The target was a bacterial HTH hxlR-type domain-containing protein.

Target sequence: MEKMTTQADCSHVECLREPPPEIAATLAVLDGKWKMLILWQLFRRTCRFNEMRRAIPGVSQHMLTVQLRELESEGIISRTVFPEVPPRVEYALTEHGRSLGHVMRALYEWGETHLARAPLSHPAKADAVQAENRI

Starting nanobody sequence: QVQLQESGGGLVQAGGSLRLSCAASGISIDDVIMAWYRQTPGKQRERIAIIFGENLIFYVDSVKGRFTISRDDAKNTMYLQMNSLIPEDTAVYYCNLAEVDPKTRPKFWGRGTQVTVSS

Predicted starting complex, target first:
């Protein structure tokens, strides 16, 4: 009979426990340089390929194609081909993709608090001083 | 020269509805984060709803299900539909706009519109 050690038994399943797979799956959807930027554009509205490429500085056509295919394969976005000449292709969030809105809100709100703590170089503090309305 | 002009406030009985408007000039609202705030006397200004584009819309719990934020890009105007109003909704309501430029992120405010909900 194997005796359990204290809390530091790293040969036990509990000691080898990674973050919950739910967290890892969410991060994988957002992981990388480009996926968050693509999703941000699609939260704004349905986009055509070149509209997204222009809105995401530095992304190559190949990289954007790869990232869009990955997001589509995970059911986050949809690709619709309209039978025009030449064909018009649009990308949009699916219902499942739009449900990431709660995650985006949490990131935005946490980031606002985080940036307000940075006294030296973050522009969020400058915004709080400069934002005066003209009516 | 960004300007924000709220309208649609007023006096309403509990259970009633109002629609607030925020007309923007000097900037397109398509690429900005816009929000409604409210302030009651003696309290800090509270952000109650945010909108970015078509798909990012958030509410605080106290207004969720009763208030609807929306925008009409052709009119360059944001709206707040307020239903099932209660006296606790009495406040000055402010429209707010923040550009998405992460380095400068200027914020602009309207002058506010009073909403008074009588019991």
């Amino acid at each position: 009979m194997e005796k359990m050690t204290t809390q530091a038994d790293c040969s036990h399943v509990e000691c080898l426990r990674e973050p919950p797979p739910e967290i890892a799956a969410t991060l994988a959807v957002l992981d990388g340089k480009w996926k968050m930027l693509i999703l941000w554009q699609l939260f704004r509205r349905t986009c055509r390929f070149n509209e997204m490429r222009r809105a995401i500085p530095g992304v190559s056509q190949h990289m954007l194609t790869v990232q869009l295919r990955e997001l589509e394969s995970e059911g986050i976005i949809s690709r619709t081909v309209f039978p025009e000449v030449p064909p018009r292709v649009e990308y949009a969030l699916t219902e499942h993709g739009r449900s990431l809105g709660h995650v985006m809100r949490a990131l935005y709100e946490w980031g606002e608090t985080h940036l307000a703590r940075a006294p030296l170089s973050h522009p969020a503090k400058a915004d709080a001083v400069q934002a005066e309305n003209r009516i | 020269q960004v300007q924000l002009q709220e309208s649609g406030g007023g006096l309403v009985q509990a259970g009633g509805s109002l629609r607030l408007s925020c007309a923007a000039s000097g900037i397109s609202i398509d690429d900005v984060i816009m929000a409604w705030y409210r302030q009651t006397p003696g309290k800090q200004r509270e952000r109650i709803a945010i909108i970015f584009g078509e798909n990012l819309i958030f509410y605080v719990d106290s207004v969720k299900g009763r208030f609807t934020i929306s925008r009409d890009d052709a009119k360059n105007t944001m709206y707040l539909q307020m239903n099932s109003l209660i006296p606790e909704d009495t406040a000055v309501y402010y429209c707010n706009l923040a550009e998405v430029d992460p380095k400068t992120r200027p914020k602009f405010w309207g002058r506010g519109t009073q909403v008074t909900v009588s019991s």

Residues are numbered sequentially along each chain, not by an antibody scheme. All structures and outcomes here came from computational prediction, and none was measured in an experiment.

The site was mostly helical, combining the target's aromatic Trp40, Phe43 and Tyr108 with charged residues such as Arg44, Arg105 and Glu112. The binder's CDR2 lay across it, from Phe52 to Phe58. In CDR1, Asp30 and Asp31 formed salt bridges with target Arg44, and Ile33 met target Tyr108. Framework Arg47 paired with target Glu112.

Each variant carried one or more swaps in the binder and was compared with the template, the best design up to that point.

## Variant 1: position 52

Swapping phenylalanine 52 to leucine in CDR2 left predicted binding about the same. The ring had rested against target Trp40 and Arg44, whereas leucine met Trp40 and Tyr108 and hydrogen-bonded to Arg44 through its backbone. The pose shifted, adding backbone hydrogen bonds elsewhere but breaking the CDR1 salt bridges. Gains and losses may have cancelled, and the starting design remained the template.

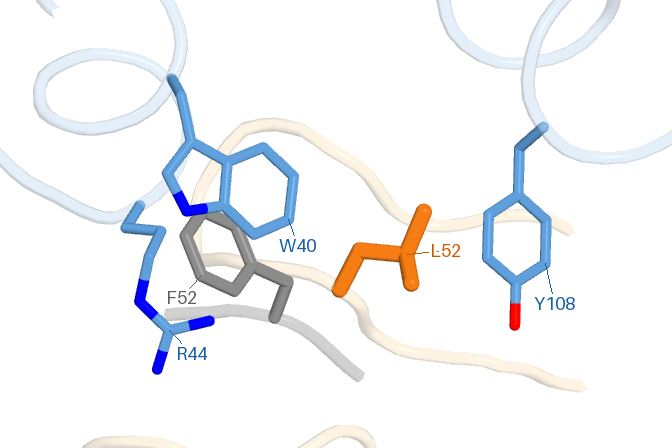
Phenylalanine 52 to leucine, with the old side chain in gray, the new one in orange, and target Trp40, Arg44 and Tyr108 in blue. Throughout, dashed lines are the polar contacts of just the one model drawn; the discussion ignores those that don't recur across predictions.

## Variant 2: position 30

Changing aspartate 30 to glutamate in CDR1 made no clear difference to predicted binding and was not kept. The longer side chain retained the charge but gave up the salt bridge, only grazing target Arg44. That bridge seemed dispensable here, perhaps because binder Asp31 also paired with the arginine.

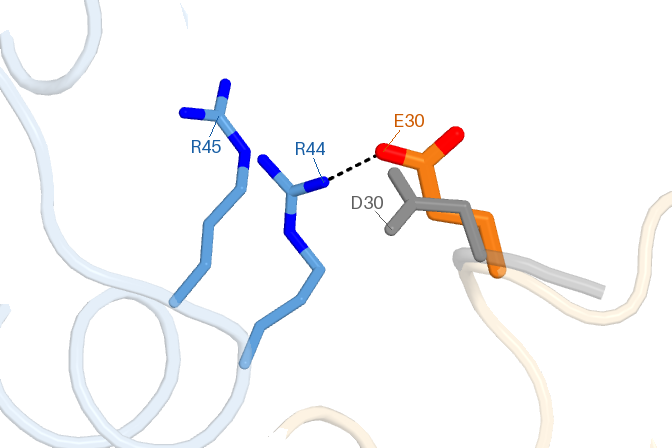
Aspartate 30 to glutamate, beside target Arg44 and Arg45.

## Variant 3: position 54

The swap of glutamate 54 to lysine in CDR2 gave a poorer predicted binder and was dropped. The backbone hydrogen bond to target Arg44 survived, but contact with Arg45 disappeared, and binder Phe52 and Asn55 lost some packing as the pose moved. A positive charge was probably unwelcome beside these target arginines.

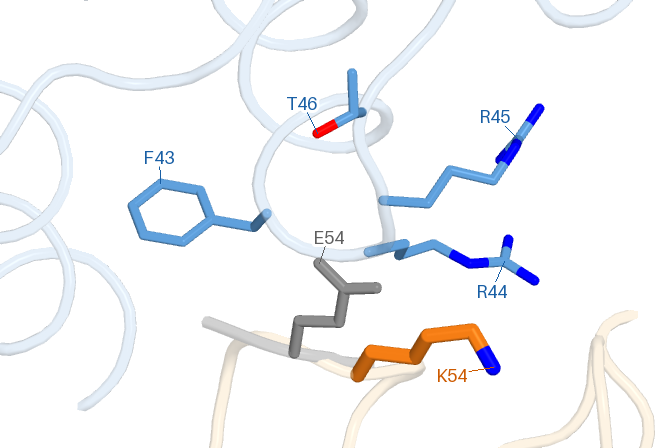
Glutamate 54 to lysine, with target Phe43, Arg44, Arg45 and Thr46.

## Variant 4: position 54

Shortening glutamate 54 to aspartate was roughly neutral for predicted binding, so the template stood. Like lysine, aspartate kept the backbone bond to target Arg44 and lost contact with Arg45. The comparison suggested that lysine's charge, more than that missing contact, had caused its penalty.

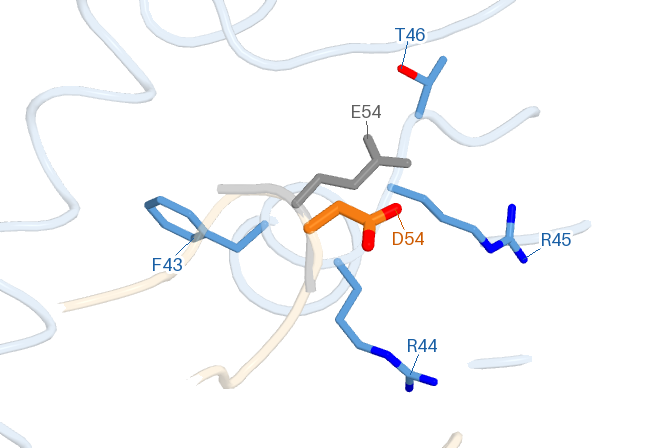
Glutamate 54 to aspartate, with target Phe43, Arg44, Arg45 and Thr46.

## Variant 5: position 56

Changing leucine 56 to valine in CDR2 was predicted to diminish binding sharply, and leucine stayed. It had nestled against target Trp40, Phe43 and Gly101, while the valine variant could not be placed reliably. Valine is shorter and branches next to the backbone, so it may have failed to fill this hydrophobic patch.

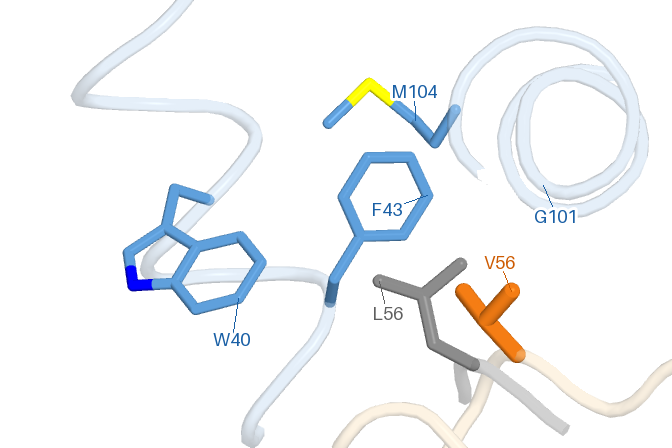
Leucine 56 to valine, among target Trp40, Phe43, Gly101 and Met104.

## Variant 6: position 53

With glycine 53 to glutamine in CDR2, the nanobody was predicted to bind more tightly. Glycine had scarcely reached target Phe43 and Arg44. Glutamine lay against both and against Trp40, and also hydrogen-bonded to the Trp40 backbone. In the adjusted pose, binder Asp73 gained a salt bridge to target Arg44 while binder Asp31 lost its own. Filling unused space with a side chain able to hydrogen-bond probably explained the gain. This variant became the template.

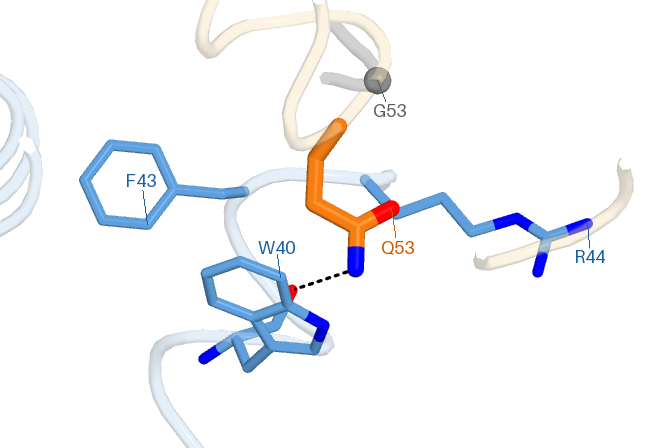
Glycine 53 to glutamine, with target Trp40, Phe43 and Arg44.

## Variant 7: position 52

On the Gln53 template, phenylalanine 52 to leucine produced a better predicted binder. Phenylalanine had contacted target Trp40, Arg105 and Tyr108, and leucine kept only Tyr108. The pose shifted, however, bringing binder Glu54, Asn55 and Leu56 against target Arg44, Phe43 and Trp40, respectively. The smaller residue may have let the rest of the loop settle.

The same swap had been neutral in the starting design, so its value depended on the neighboring glutamine. The template now carried both Leu52 and Gln53.

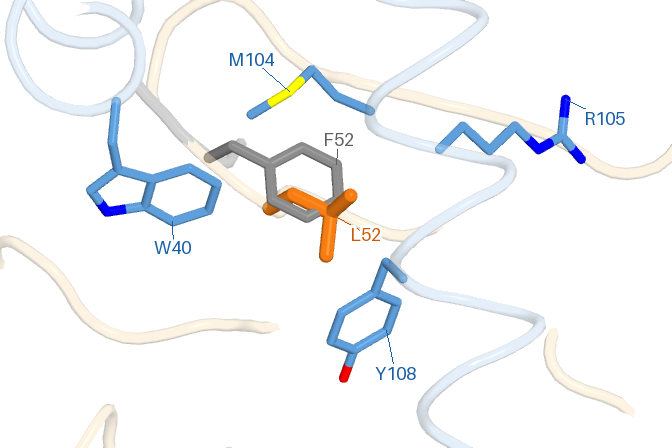
Phenylalanine 52 to leucine, with target Trp40, Met104, Arg105 and Tyr108.

## Variant 8: position 50

Predicted binding was essentially unchanged by isoleucine 50 to leucine in CDR2, and the swap was not adopted. Either isomer leaned on target Tyr108. Elsewhere, binder Arg47 gained a salt bridge to target Glu109, and target Trp40 traded contact with binder Leu56 for Leu52. Position 50 appeared to tolerate either hydrophobic shape.

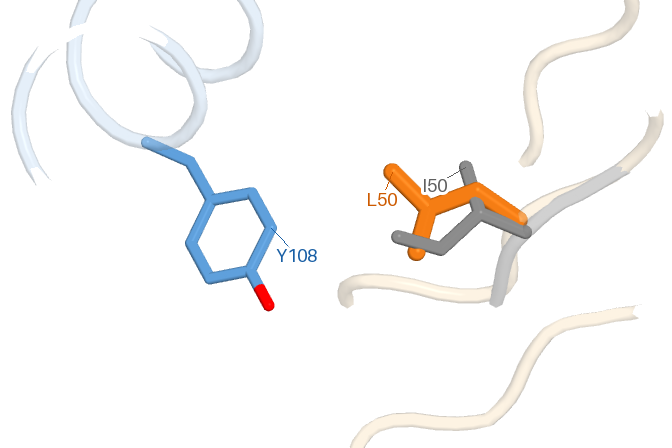
Isoleucine 50 to leucine beside target Tyr108, with the old binder overlaid on the new pose.

## Variant 9: position 56

Swapping leucine 56 to isoleucine was predicted to destabilize the complex severely, and the variant was set aside. Isoleucine still reached target Trp40, Phe43 and Met104 in a shifted pose, but no longer Gly101. Together with valine, it suggested that branching next to the backbone fitted poorly here, even at the same size. Leucine's forked tip may suit the space over the target glycine.

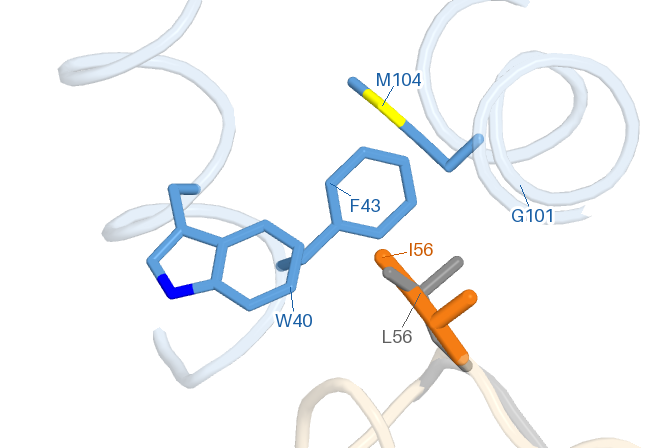
Leucine 56 to isoleucine, among target Trp40, Phe43, Gly101 and Met104.

## Variant 10: position 55

The swap of asparagine 55 to glycine in CDR2 made a far poorer predicted binder and was discarded. Asparagine had sat against target Phe43 and hydrogen-bonded to its backbone through both main chain and side chain. With glycine, no dependable pose emerged. Removing the side chain probably cost packing and may have loosened the turn.

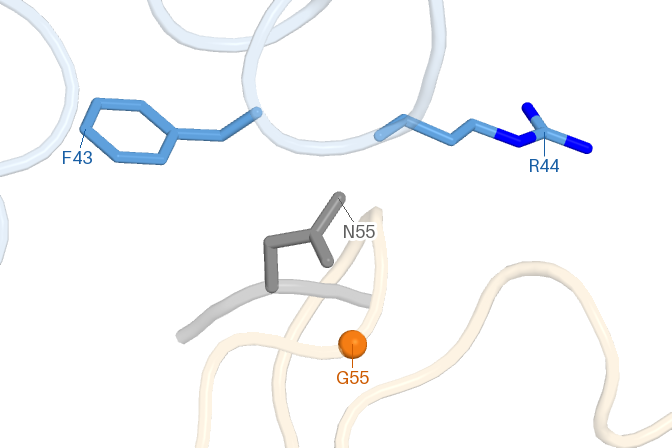
Asparagine 55 to glycine near target Phe43 and Arg44, with the variant overlaid on the template's pose.

## Variant 11: positions 33 and 53

A variant combining isoleucine 33 to proline and glutamine 53 to leucine was predicted to bind much more weakly and was not kept. The nanobody took a different pose, with position 33 moving from target Tyr108 to Arg44. Leu53 touched target Phe43 and formed a backbone hydrogen bond with it, but lacked glutamine's contacts with Trp40 and Arg44. Proline may have distorted CDR1, or glutamine's polar tip may have been missed, but neither swap was tested alone.

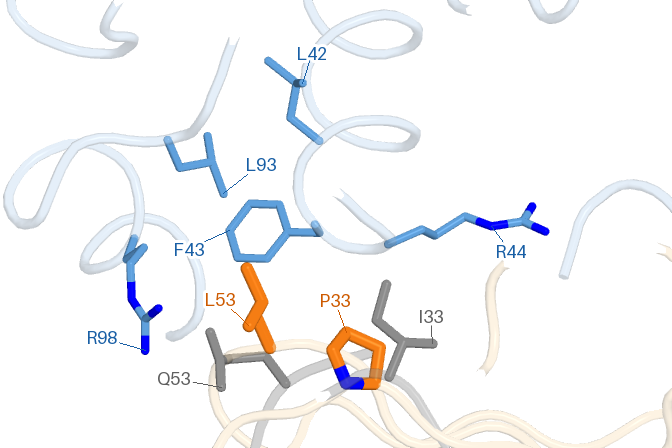
Glutamine 53 to leucine and isoleucine 33 to proline, with target Leu42, Phe43, Arg44, Leu93 and Arg98, and the old binder overlaid on the new pose.

## Variant 12: position 52

Changing leucine 52 to aspartate was predicted to diminish binding greatly, so Leu52 was retained. Leucine had rested on target Tyr108, and the aspartate variant had no trustworthy placement. Burying a carboxylate against this aromatic surface would probably strip away its water with little in return.

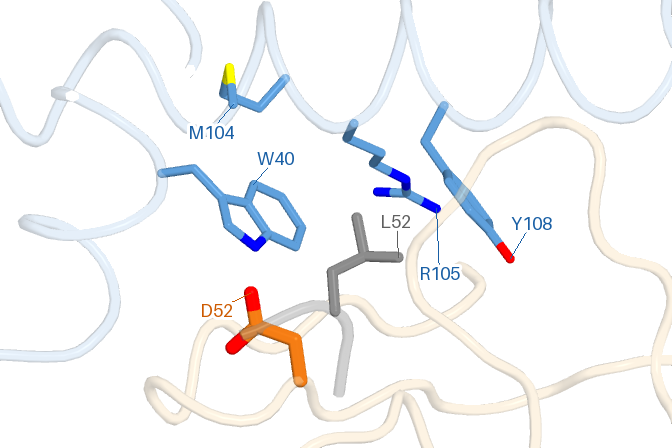
Leucine 52 to aspartate near target Trp40, Met104, Arg105 and Tyr108, with the variant overlaid on the template's pose.

## Variant 13: position 108

In the binder's CDR3, phenylalanine 108 to glycine gave a much poorer predicted binder and was dropped. The ring had only brushed target Ile135, and glycine made no consistent contact in the shifted pose. These contacts did not explain so large a loss. The ring might have supported the nanobody's own loop structure.

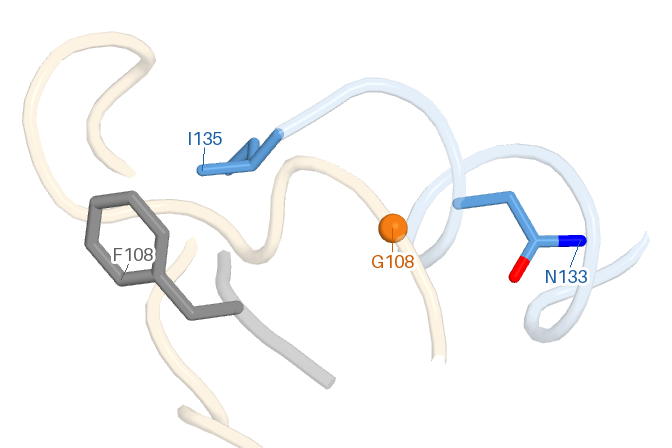
Binder phenylalanine 108 to glycine, with target Asn133 and Ile135, and the old binder overlaid on the new pose.

## Variant 14: position 56

With leucine 56 to arginine, the nanobody was predicted to bind far more weakly, and the template was unchanged. Leucine had fitted among target Trp40, Phe43, Gly101 and Met104, whereas arginine yielded no reliable complex. A long, charged side chain was probably a poor match for a nonpolar pocket that had not even tolerated isoleucine.

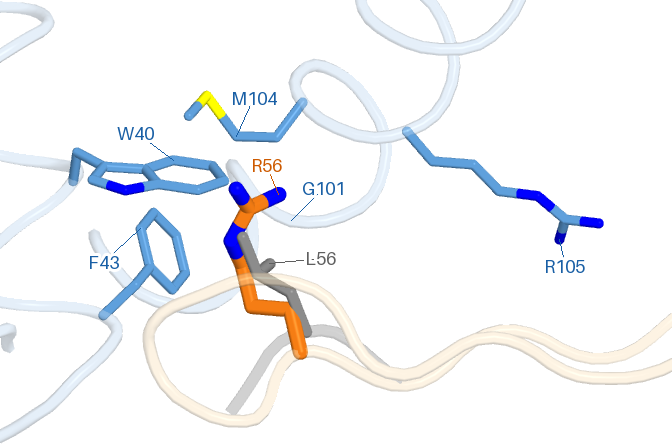
Leucine 56 to arginine near target Trp40, Phe43, Gly101, Met104 and Arg105, with the variant overlaid on the template's pose.

## Variant 15: positions 30 and 52

Together, aspartate 30 to tryptophan and leucine 52 to histidine were predicted to destabilize the complex greatly, and neither was carried forward. In the template, Asp30 had paired with target Arg44 and Leu52 had met target Tyr108. The variant's pose was too uncertain to read. Added bulk at position 30 or polarity at 52 could have been responsible, but their effects could not be separated.

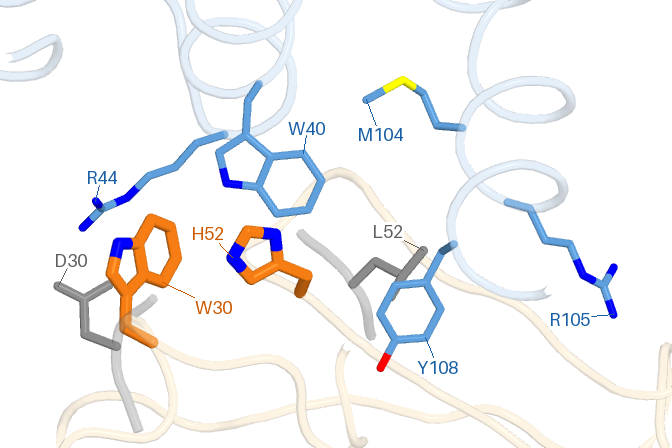
Leucine 52 to histidine and aspartate 30 to tryptophan, with target Trp40, Arg44 and Tyr108, and the variant overlaid on the template's pose.

## Variant 16: position 50

The swap of isoleucine 50 to arginine was predicted to diminish binding steeply and was rejected. Arginine preserved contact with target Tyr108 and, as the pose shifted, both it and binder Lys107 gained salt bridges to target Glu112. The contacts alone did not account for the loss. Partly burying a charge, near a glutamate already paired with binder Arg47, may have cost more than the new bridges returned.

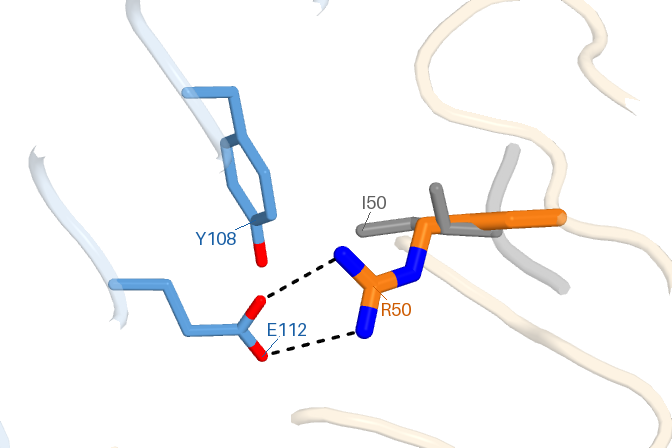
Isoleucine 50 to arginine, with target Tyr108 and Glu112.

## Variant 17: positions 31 and 55

Combining aspartate 31 to asparagine with asparagine 55 to leucine was predicted to boost binding. The pose shifted, and position 31 exchanged its salt bridge with target Arg44 for simple packing. Leu55 gave up asparagine's side-chain hydrogen bond but kept the main-chain bond and the contact with target Phe43. Leucine may have suited that aromatic neighbor better, although neither swap could be credited alone. Both entered the template.

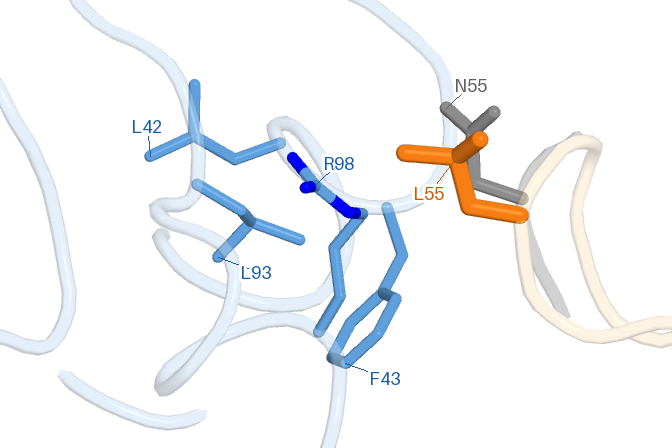
Asparagine 55 to leucine near target Leu42, Phe43, Leu93 and Arg98, with the old binder overlaid on the new pose.

## The final design

Variant 17 was the best design overall and a far better predicted binder than the start, with a confidently modelled interface. It carried aspartate 31 to asparagine, phenylalanine 52 to leucine, glycine 53 to glutamine and asparagine 55 to leucine.

Final sequence: QVQLQESGGGLVQAGGSLRLSCAASGISIDNVIMAWYRQTPGKQRERIAIILQELLIFYVDSVKGRFTISRDDAKNTMYLQMNSLIPEDTAVYYCNLAEVDPKTRPKFWGRGTQVTVSS

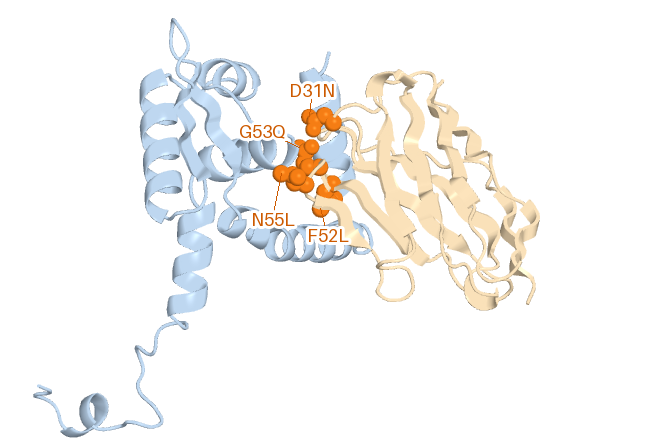
The whole final complex, with the target in pale blue, the binder in pale orange and the side chains that differ from the start as orange spheres.

## What this target wants

The predictions favored a CDR2 closely fitted to the target's Trp40, Phe43 and Tyr108. Binder position 56 needed leucine among the residues tried, reaching target Trp40, Phe43, Gly101 and Met104. Glutamine at 53 supplied both packing and a hydrogen bond, and with it in place, leucine was preferred to phenylalanine at 52. Position 50 accepted isoleucine or leucine against target Tyr108. Position 55 favored a side chain against target Phe43, with leucine doing best, though tested only alongside binder Asn31.

Around this core, binder Ile33 and Phe58 extended the packing, and complementary charges lined the edge: binder Asp30 with target Arg44, and binder Arg47 with target Glu109 and Glu112. Either acidic residue served at binder position 54.

The predictions argued against valine or isoleucine at binder position 56, lysine at 54, and glycine at 55 or 108. They also disfavored the charges tried in the hydrophobic core, aspartate at 52 and arginine at 50 or 56, even where new salt bridges formed.